Biochemist: The target is a PaaI family thioesterase from Nocardia: METVDEQQERRRRWFREHWERNVAFNAFAGLVIDQWDDMAVAMRLPYRKELSAHDGIFHGGVVAAVIDTCASGAVMAGHDFVKGSRLTTISLSVQYFSVAPGEDLRAVGTCLRRGRSVHFAEARIYGWESGKLVASGQVAVNIAGERPGLEPITATDSSAGSRFR

The starting minibinder is: SQKEKELAELEAEADEARARLKEKAKNGELTDKEERFLRRLKKRFKRMLKEAREAKKAGDPDAEAMIERAFDKSTFLEVVLD

The predicted pose of the binder on its target:
Amino acid sequence: METVDEQQERRRRWFREHWERNVAFNAFAGLVIDQWDDMAVAMRLPYRKELSAHDGIFHGGVVAAVIDTCASGAVMAGHDFVKGSRLTTISLSVQYFSVAPGEDLRAVGTCLRRGRSVHFAEARIYGWESGKLVASGQVAVNIAGERPGLEPITATDSSAGSRFR
Amino acid sequence: SQKEKELAELEAEADEARARLKEKAKNGELTDKEERFLRRLKKRFKRMLKEAREAKKAGDPDAEAMIERAFDKSTFLEVVLD
């Protein structure tokens, strides 16, 4: 029988795979997750011409999408799944500071505050080679209900169930 | 290689530091000594990254993997020392 902590960890691993492989934009863009835990989510976005605006510069909308997914990923990577599993972005703000022409991007996301259903996070985007701060942004997300294909955390003390085994 | 050995040692130190200090860092409870220790570790990663980037410019085929490994282990330091 699986403990509550084991159920939580299994969902964190499930969402890491889901973020990288099953969120259609993330898979299309080629995002790679380098770190996924309750401290931070780190991602790399390899440069591709199809994601650029001009002269090797990533489209600002692509940078915004990376901020959204990296920051919201940081909420999920440390989330208490007793509170649900279906995430929706409520708001996104982005500040653009610099460009890193021809560079892959490195994104680092952290959760700033966890609420009952609304959570706040930020992400910072750097040029992979230069380390220049390209952009930063903040998101608010709602997490409630259960994602199709995931069952709720069994929060009951199922130690009575383990006796029956 | 000597570079591989140095990176492996740095990775082990980062893993130990993370295991020991993660919860204190999350709670904003690092002491001044602990913060200074982590800042020194961050500087060592920064130097390793600089060297790996120069090796990449020189065509070393292992340099990209070294950059990736260094970021993987140093992200914790960036987050807590921000």
């Amino acid at each position: 029988m699986e403990t509550v902590d084991e159920q939580q960890e299994r969902r964190r691993r499930w969402f890491r795979e889901h973020w990288e492989r099953n969120v259609a934009f993330n898979a299309f863009a080629g995002l790679v997750i380098d770190q996924w835990d309750d401290m931070a989510v780190a991602m790399r976005l390899p440069y591709r011409k199809e994601l650029s605006a001009h002269d090797g510069i990533f489209h600002g909308g692509v940078v915004a999408a990376v901020i959204d997914t990296c920051a919201s990923g940081a909420v999920m990577a440390g989330h208490d799944f007793v509170k649900g599993s279906r995430l929706t972005t409520i708001s996104l703000s982005v500040q653009y500071f610099s460009v890193a022409p021809g560079e892959d991007l490195r994104a680092v996301g952290t959760c700033l505050r966890r609420g009952r259903s609304v959570h706040f996070a930020e992400a910072r985007i750097y040029g992979w080679e230069s380390g220049k701060l390209v952009a930063s942004g903040q998101v608010a997300v709602n997490i409630a209900g259960e994602r199709p294909g995931l069952e709720p955390i069994t929060a009951t003390d199922s130690s009575a169930g383990s006796r029956f085994r | 290689s000597q570079k591989e050995k140095e990176l492996a040692e740095l990775e082990a130190e980062a893993d130990e530091a993370r295991a020991r200090l993660k919860e204190k860092a999350k709670n904003g409870e690092l002491t001044d000594k602990e913060e200074r220790f982590l800042r020194r570790l961050k500087k060592r990663f920064k130097r390793m990254l600089k060297e790996a980037r120069e090796a990449k410019k020189a065509g070393d085929p292992d340099a990209e993997a070294m950059i990736e490994r260094a970021f993987d282990k140093s992200t914790f330091l960036e987050v807590v020392l921000d």

All structures and outcomes here are computed predictions, with no laboratory measurement behind them.

In the binder, Lys33 has no steady contact, Lys56 pairs with target Glu129, and Phe71 rests on target Arg106 and Trp128. What does p.Lys33Arg+p.Lys56Arg+p.Phe71Asn do to predicted affinity?

Structural biologist: It lowers it, so the starting design remains the running best. Arg33 stays uninvolved and Arg56 keeps the salt bridge. Asn71 hydrogen-bonds through its backbone to Arg106 but leaves Trp128, and losing that aromatic packing may be the cost.

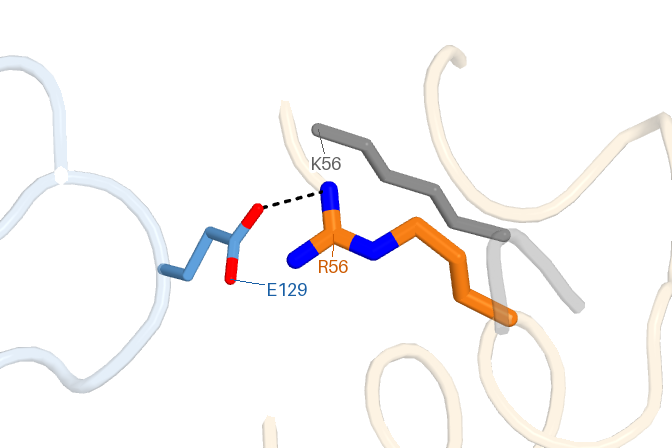
The site of p.Lys56Arg beside target Glu129, with the old side chain gray, the new one orange and target residues blue. Only one of the repeated predictions is pictured each time, with dashes for its possible hydrogen bonds; some don't hold up in repeat predictions, and the text doesn't count them.

Biochemist: Binder Glu6 has no steady partner, while Ile67 and Phe71 both lie against target Trp128. Is p.Glu6Lys+p.Ile67Phe+p.Phe71Trp likely to strengthen binding?

Structural biologist: Yes, a large gain is predicted, making this the running best. Phe67 covers target Trp128 and Glu129. Trp71 spreads across target Arg106, Tyr126, Trp128 and Gly131, hydrogen-bonding to the Trp128 backbone. Lys6 stays out of contact. The larger rings probably bury this patch better, though their contributions cannot be separated.

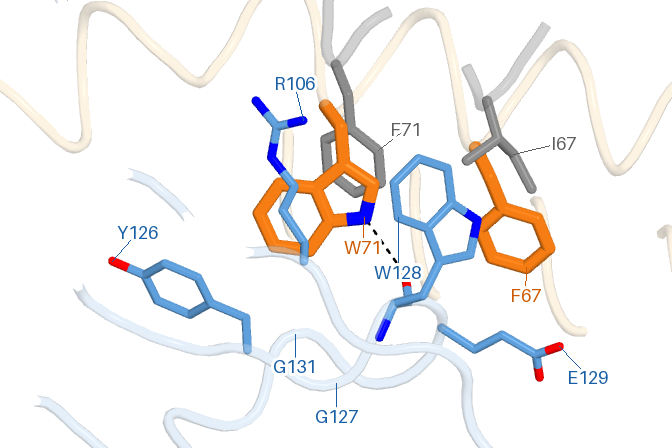
Substitutions p.Phe71Trp and p.Ile67Phe with target Arg106, Tyr126, Trp128 and Glu129.

Biochemist: Binder Lys56 pairs with target Glu129, Glu68 bridges to target Arg44 and touches Trp128, and Asp72 is free. With p.Lys56Arg+p.Glu68Lys+p.Asp72Asn, should we expect improvement?

Structural biologist: No, expect a steep decline. Arg56 keeps its pairing and Asn72 meets target Asp34, but Lys68 puts positive charge beside Arg44. Turning attraction into repulsion is the likeliest problem.

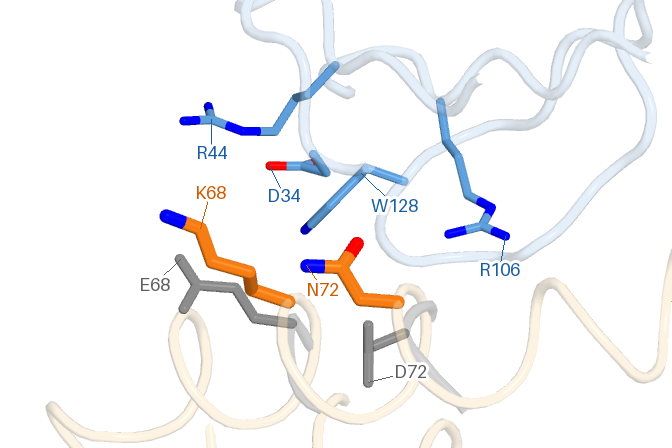
Substitutions p.Glu68Lys and p.Asp72Asn with target Asp34, Arg44, Arg106 and Trp128.

Biochemist: Binder Phe67 covers target Trp128 and Glu129, Phe76 touches target Met39, and Asp82 pairs with target Arg124. Does p.Phe67Glu+p.Phe76Ser+p.Asp82Glu tend to improve or spoil binding?

Structural biologist: It spoils predicted binding badly, leaving no reliable placement. Plausibly, removing two rings strips away hydrophobic packing, while Glu67 would bring negative charge near Glu129.

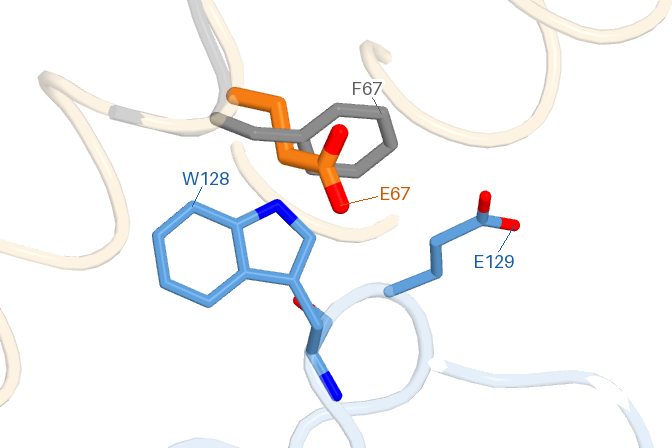
Substitution p.Phe67Glu, laid onto the earlier pose, with target Trp128 and Glu129.

Biochemist: Binder Arg53 leans on target Glu129, beside the Phe67 and Glu68 contacts with target Trp128. Hypothetically, would p.Arg53Ile+p.Phe67Tyr+p.Glu68Pro make the binder worse or better?

Structural biologist: Much worse in the prediction, with the pose too uncertain to read. Proline could disrupt the third helix and cannot pair with target Arg44, although the other substitutions may contribute.

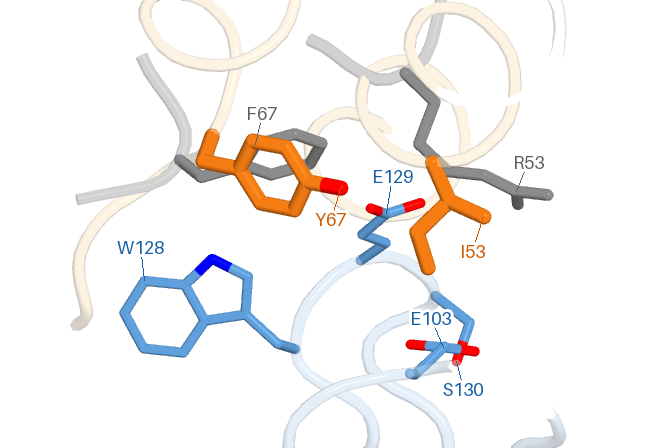
Substitutions p.Phe67Tyr and p.Arg53Ile, laid onto the earlier pose, near target Trp128, Glu129 and Ser130.

Biochemist: Binder Leu49 grazes the target's Trp128 loop, Trp71 lies across it, and Val79 touches target Met39 and Thr110. What does p.Leu49Phe+p.Trp71Phe+p.Val79Ala do to modelled affinity?

Structural biologist: It lowers it sharply, and no dependable pose emerges. Phenylalanine lacks tryptophan's breadth and hydrogen-bond donor, and alanine offers less surface than valine, so both may loosen the fit.

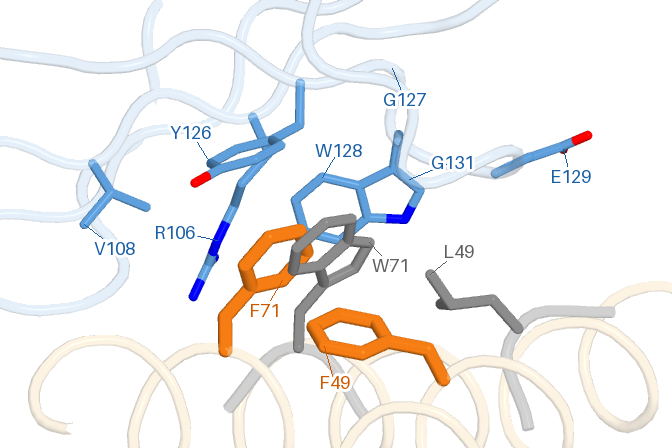
Substitutions p.Trp71Phe and p.Leu49Phe near target Arg106, Tyr126, Trp128 and Gly131.

Biochemist: Binder Lys56 pairs with target Glu129, while Asp72 and Ser74 make no lasting contact. Is p.Lys56Arg+p.Asp72Asn+p.Ser74Met likely to strengthen binding?

Structural biologist: Yes, a gain is predicted, and this becomes the running best. Arg56 holds Glu129 despite nearing target Arg44. Asn72 brushes target Asp34 and Gln35, and Met74 brushes target Arg106. Removing negative charge near Asp34 may help, but such light contacts explain little. Arg56 and Asn72 fared poorly alongside Lys68, which adds to the suspicion against that lysine.

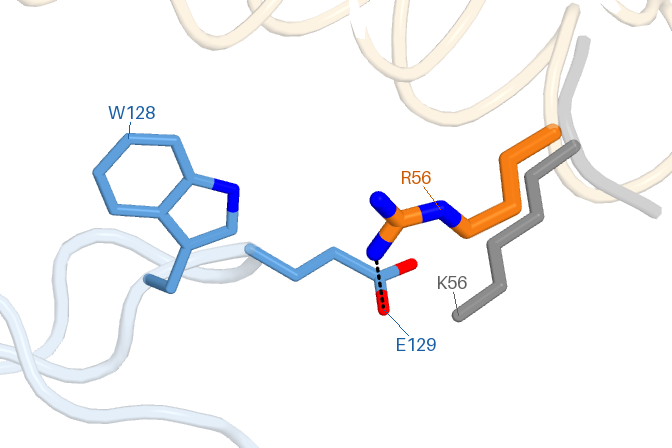
Substitution p.Lys56Arg with target Trp128 and Glu129.

Biochemist: Binder Asp15 and Lys73 have no steady target partners, and Glu68 still pairs with target Arg44. Should we expect improvement from p.Asp15Ala+p.Glu68Lys+p.Lys73Ala?

Structural biologist: No, expect a decline. The alanines make no contact. Lys68 still touches target Trp128, but Arg44 loses its bridges to both binder positions 64 and 68, which probably accounts for the drop.

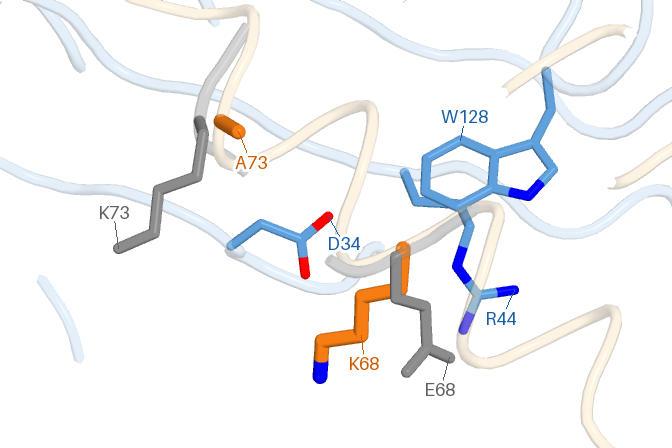
Substitutions p.Glu68Lys and p.Lys73Ala with target Asp34, Arg44 and Trp128.

Biochemist: Binder Lys3 also lacks a target partner. Does p.Lys3Arg+p.Asp15Ala+p.Glu68Lys tend to improve or spoil binding?

Structural biologist: It is predicted to spoil it severely. Arg3 and Ala15 make no contact, and Lys68 only skims target Trp128. Besides that position's pairing with target Arg44, the first helix loses its bridges to target Asp37 and Asp38, perhaps deepening the decline.

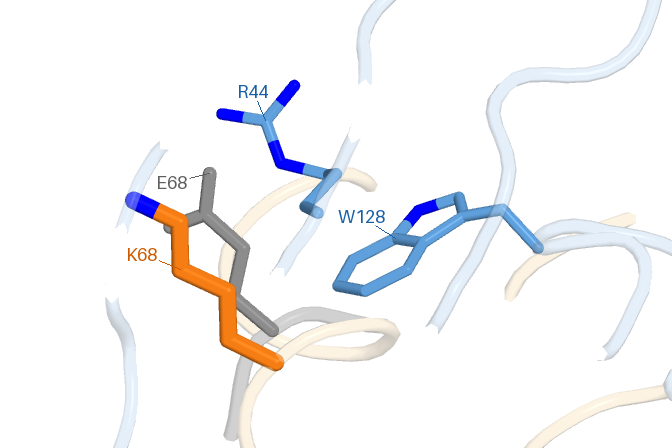
Substitution p.Glu68Lys with target Arg44 and Trp128.

Biochemist: Binder Phe37, in the second helix, has no steady target contact either. Would p.Asp15Ala+p.Phe37His+p.Glu68Lys make the binder worse or better?

Structural biologist: Far worse, by prediction. His37 stays uninvolved, Lys68 sits near the like-charged target Arg44, and the first helix again loses its bridges. Charge reversal is a plausible cause, but these last three variants also share Ala15.

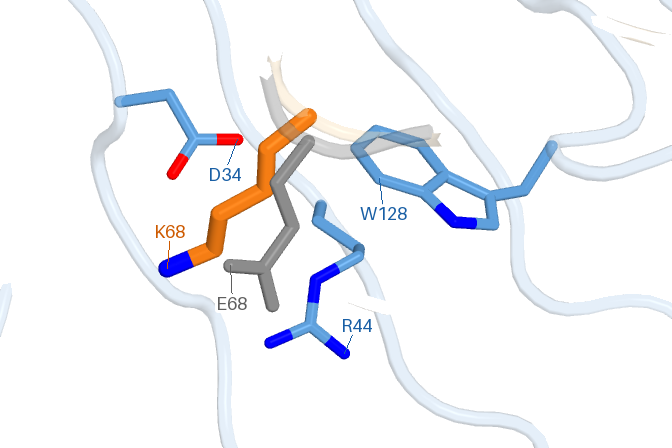
Substitution p.Glu68Lys with target Asp34, Arg44 and Trp128.

Biochemist: Binder Phe67 and Glu68 both touch target Trp128, and Phe76 rests on target Met39. What does p.Phe67Tyr+p.Glu68Ser+p.Phe76Leu do to computed affinity?

Structural biologist: It falls steeply, and the binder finds no convincing position. Serine cannot replace the salt bridge to target Arg44, which may matter most. Tyr67 has only appeared alongside the loss of Glu68, so its own effect is unknown.

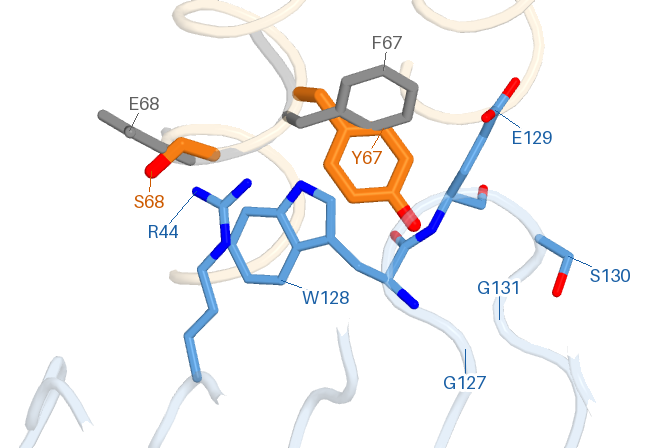
Substitutions p.Phe67Tyr and p.Glu68Ser, laid onto the earlier pose, near target Arg44, Trp128 and Glu129.

Biochemist: Binder Lys26, Glu64 and Glu78 pair with target Asp38, Arg44 and Arg106, respectively. Is p.Lys26Asn+p.Glu64Trp+p.Glu78Asp likely to strengthen binding?

Structural biologist: No, it probably weakens it greatly, and the predicted arrangement is unreliable. Two charges disappear and the third has a shorter reach, so all three salt bridges could suffer.

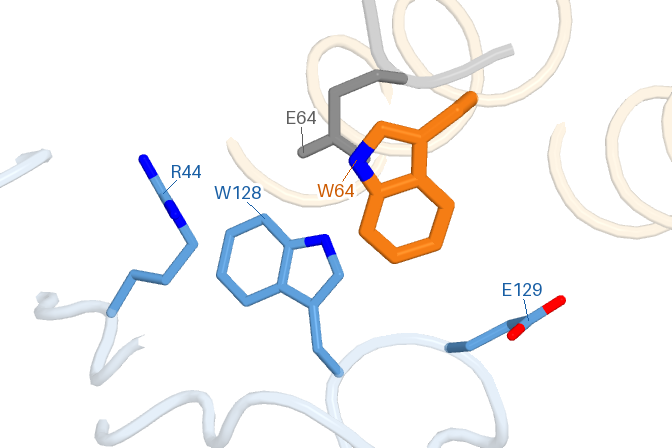
Substitution p.Glu64Trp with target Arg44, Trp128 and Glu129.

Biochemist: Binder Lys22 meets target Asp38 and Met39, Glu68 meets target Arg44 and Trp128, and Asn72 skims target Asp34 and Gln35. Should we expect improvement from p.Lys22Arg+p.Glu68Asp+p.Asn72Leu?

Structural biologist: No, expect a large decline. Arg22 keeps both contacts, and Leu72 touches only lightly. Asp68 still bridges to Arg44 but loses Trp128, suggesting that length matters as well as charge. Still, these small contact changes hardly explain so large a drop.

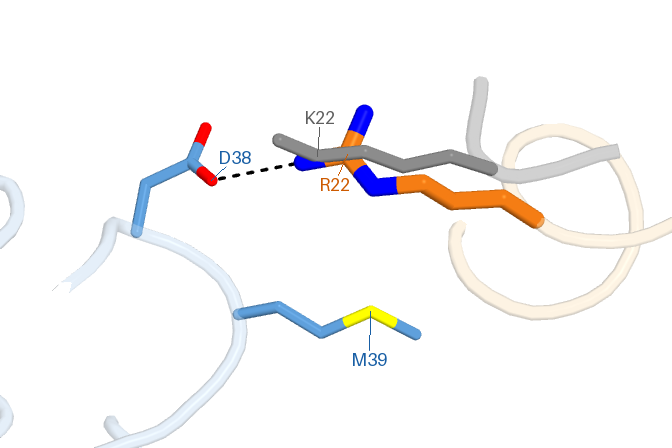
Substitution p.Lys22Arg with target Asp38 and Met39.

Biochemist: Binder Phe67 covers target Trp128 and Glu129, Asn72 lies near target Asp34, and Val79 sits on target Thr110. Does p.Phe67Leu+p.Asn72Asp+p.Val79Pro tend to improve or spoil binding?

Structural biologist: It tends to spoil it in the prediction. Leu67 keeps both partners, Asp72 loses contact, and Pro79 meets target Arg124 instead. The binder shifts, breaking bridges to target Asp37 and Asp38, possibly because proline distorts the end of the third helix.

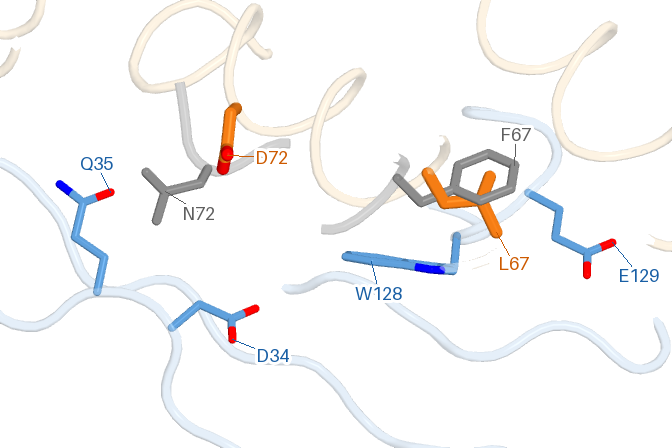
Substitutions p.Phe67Leu and p.Asn72Asp with target Asp34, Gln35, Trp128 and Glu129.

Biochemist: Binder Glu68 and Glu78 pair with target Arg44 and Arg106, and Phe76 touches target Met39. Would p.Glu68Met+p.Phe76Leu+p.Glu78Ala make the binder worse or better?

Structural biologist: Much worse is the prediction, with no trustworthy pose. Methionine has roughly glutamate's length without its charge, and alanine has neither, so both arginines presumably lose a partner.

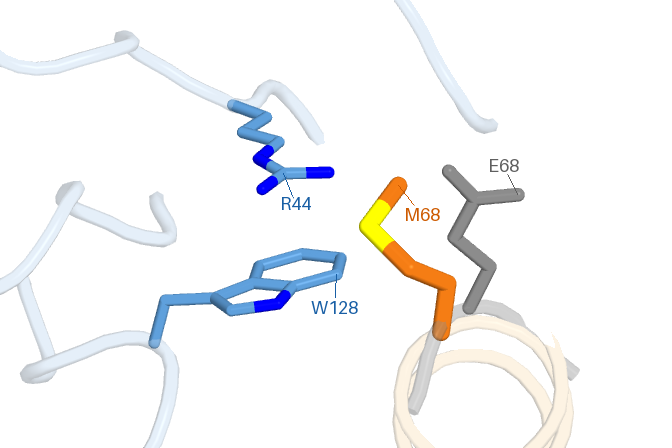
Substitution p.Glu68Met, laid onto the earlier pose, with target Arg44 and Trp128.

Biochemist: Binder Asn72, Phe76 and Val79 meet target Gln35, Met39 and Thr110, respectively, the first only lightly. What does p.Asn72Ile+p.Phe76Tyr+p.Val79Leu do to predicted affinity?

Structural biologist: It lowers it greatly. Ile72 grazes target Arg106, Tyr76 hydrogen-bonds to Gln35, and Leu79 adds target Val108. However, binder Arg18 and Lys22 lose their bridges to target Asp37 and Asp38. The added bulk may gain local contacts at the first helix's expense.

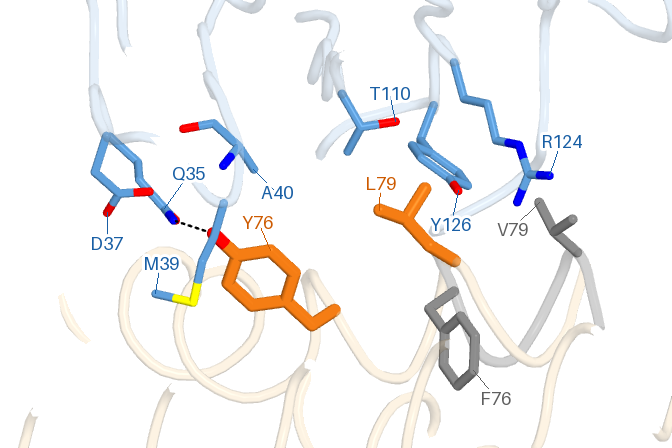
Substitutions p.Val79Leu and p.Phe76Tyr, with the old binder laid onto the new pose, near target Gln35, Met39 and Thr110.

Biochemist: Binder Lys26 pairs with target Asp38, Glu78 pairs with target Arg106, and Val80 brushes target Met39. Is p.Lys26Glu+p.Glu78Ala+p.Val80Ala likely to strengthen binding?

Structural biologist: No, it probably weakens it substantially. None of the new residues holds a contact, and the binder moves, losing its Arg18 and Lys22 bridges too. Repulsion between Glu26 and Asp38 could push the first helix away.

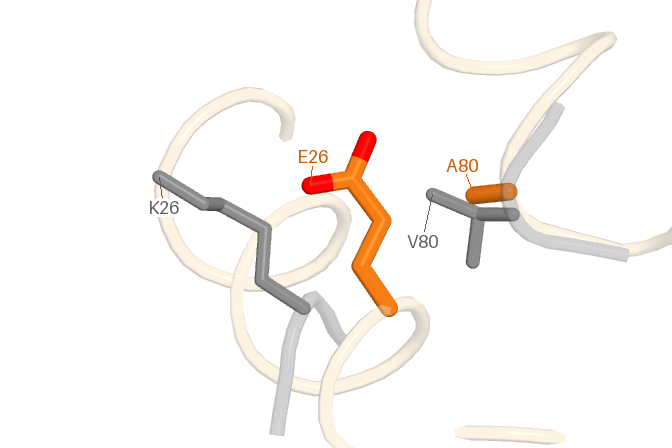
Substitutions p.Lys26Glu and p.Val80Ala, with the old binder laid onto the new pose and no target residue close enough to draw.

Biochemist: Which design comes out best overall?

Structural biologist: The one carrying p.Glu6Lys+p.Lys56Arg+p.Ile67Phe+p.Phe71Trp+p.Asp72Asn+p.Ser74Met, predicted with a confident interface to bind far better than the start: SQKEKKLAELEAEADEARARLKEKAKNGELTDKEERFLRRLKKRFKRMLKEAREARKAGDPDAEAMFERAWNKMTFLEVVLD

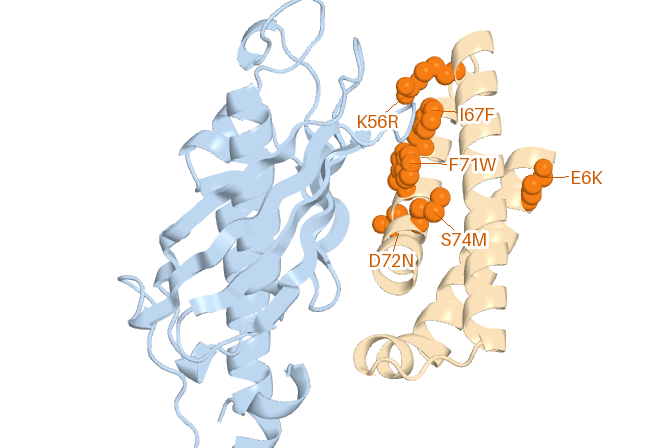
The final complex, with the target pale blue, the binder pale orange and side chains that differ from the start as orange spheres.

Biochemist: What does this target want from a binder?

Structural biologist: The predictions favor large aromatics, Phe67 and Trp71, against the target's Trp128 loop, surrounded by complementary charges. Binder Glu64 and Glu68 pair with target Arg44, Glu78 with target Arg106, and Asp82 with target Arg124. Positive side chains suit binder position 18 opposite target Asp37, positions 22 and 26 opposite target Asp38, and positions 53 and 56 beside target Glu129. Binder Thr75 hydrogen-bonds to Arg106, while Phe76 and Val79 supply hydrophobic packing on target Met39 and Thr110.

Although no substitution appears alone, the predictions argue against replacing Glu68, shrinking Trp71, removing or reversing the paired charges, putting proline in the third helix, and adding bulk near that helix's end at the cost of the first helix's salt bridges.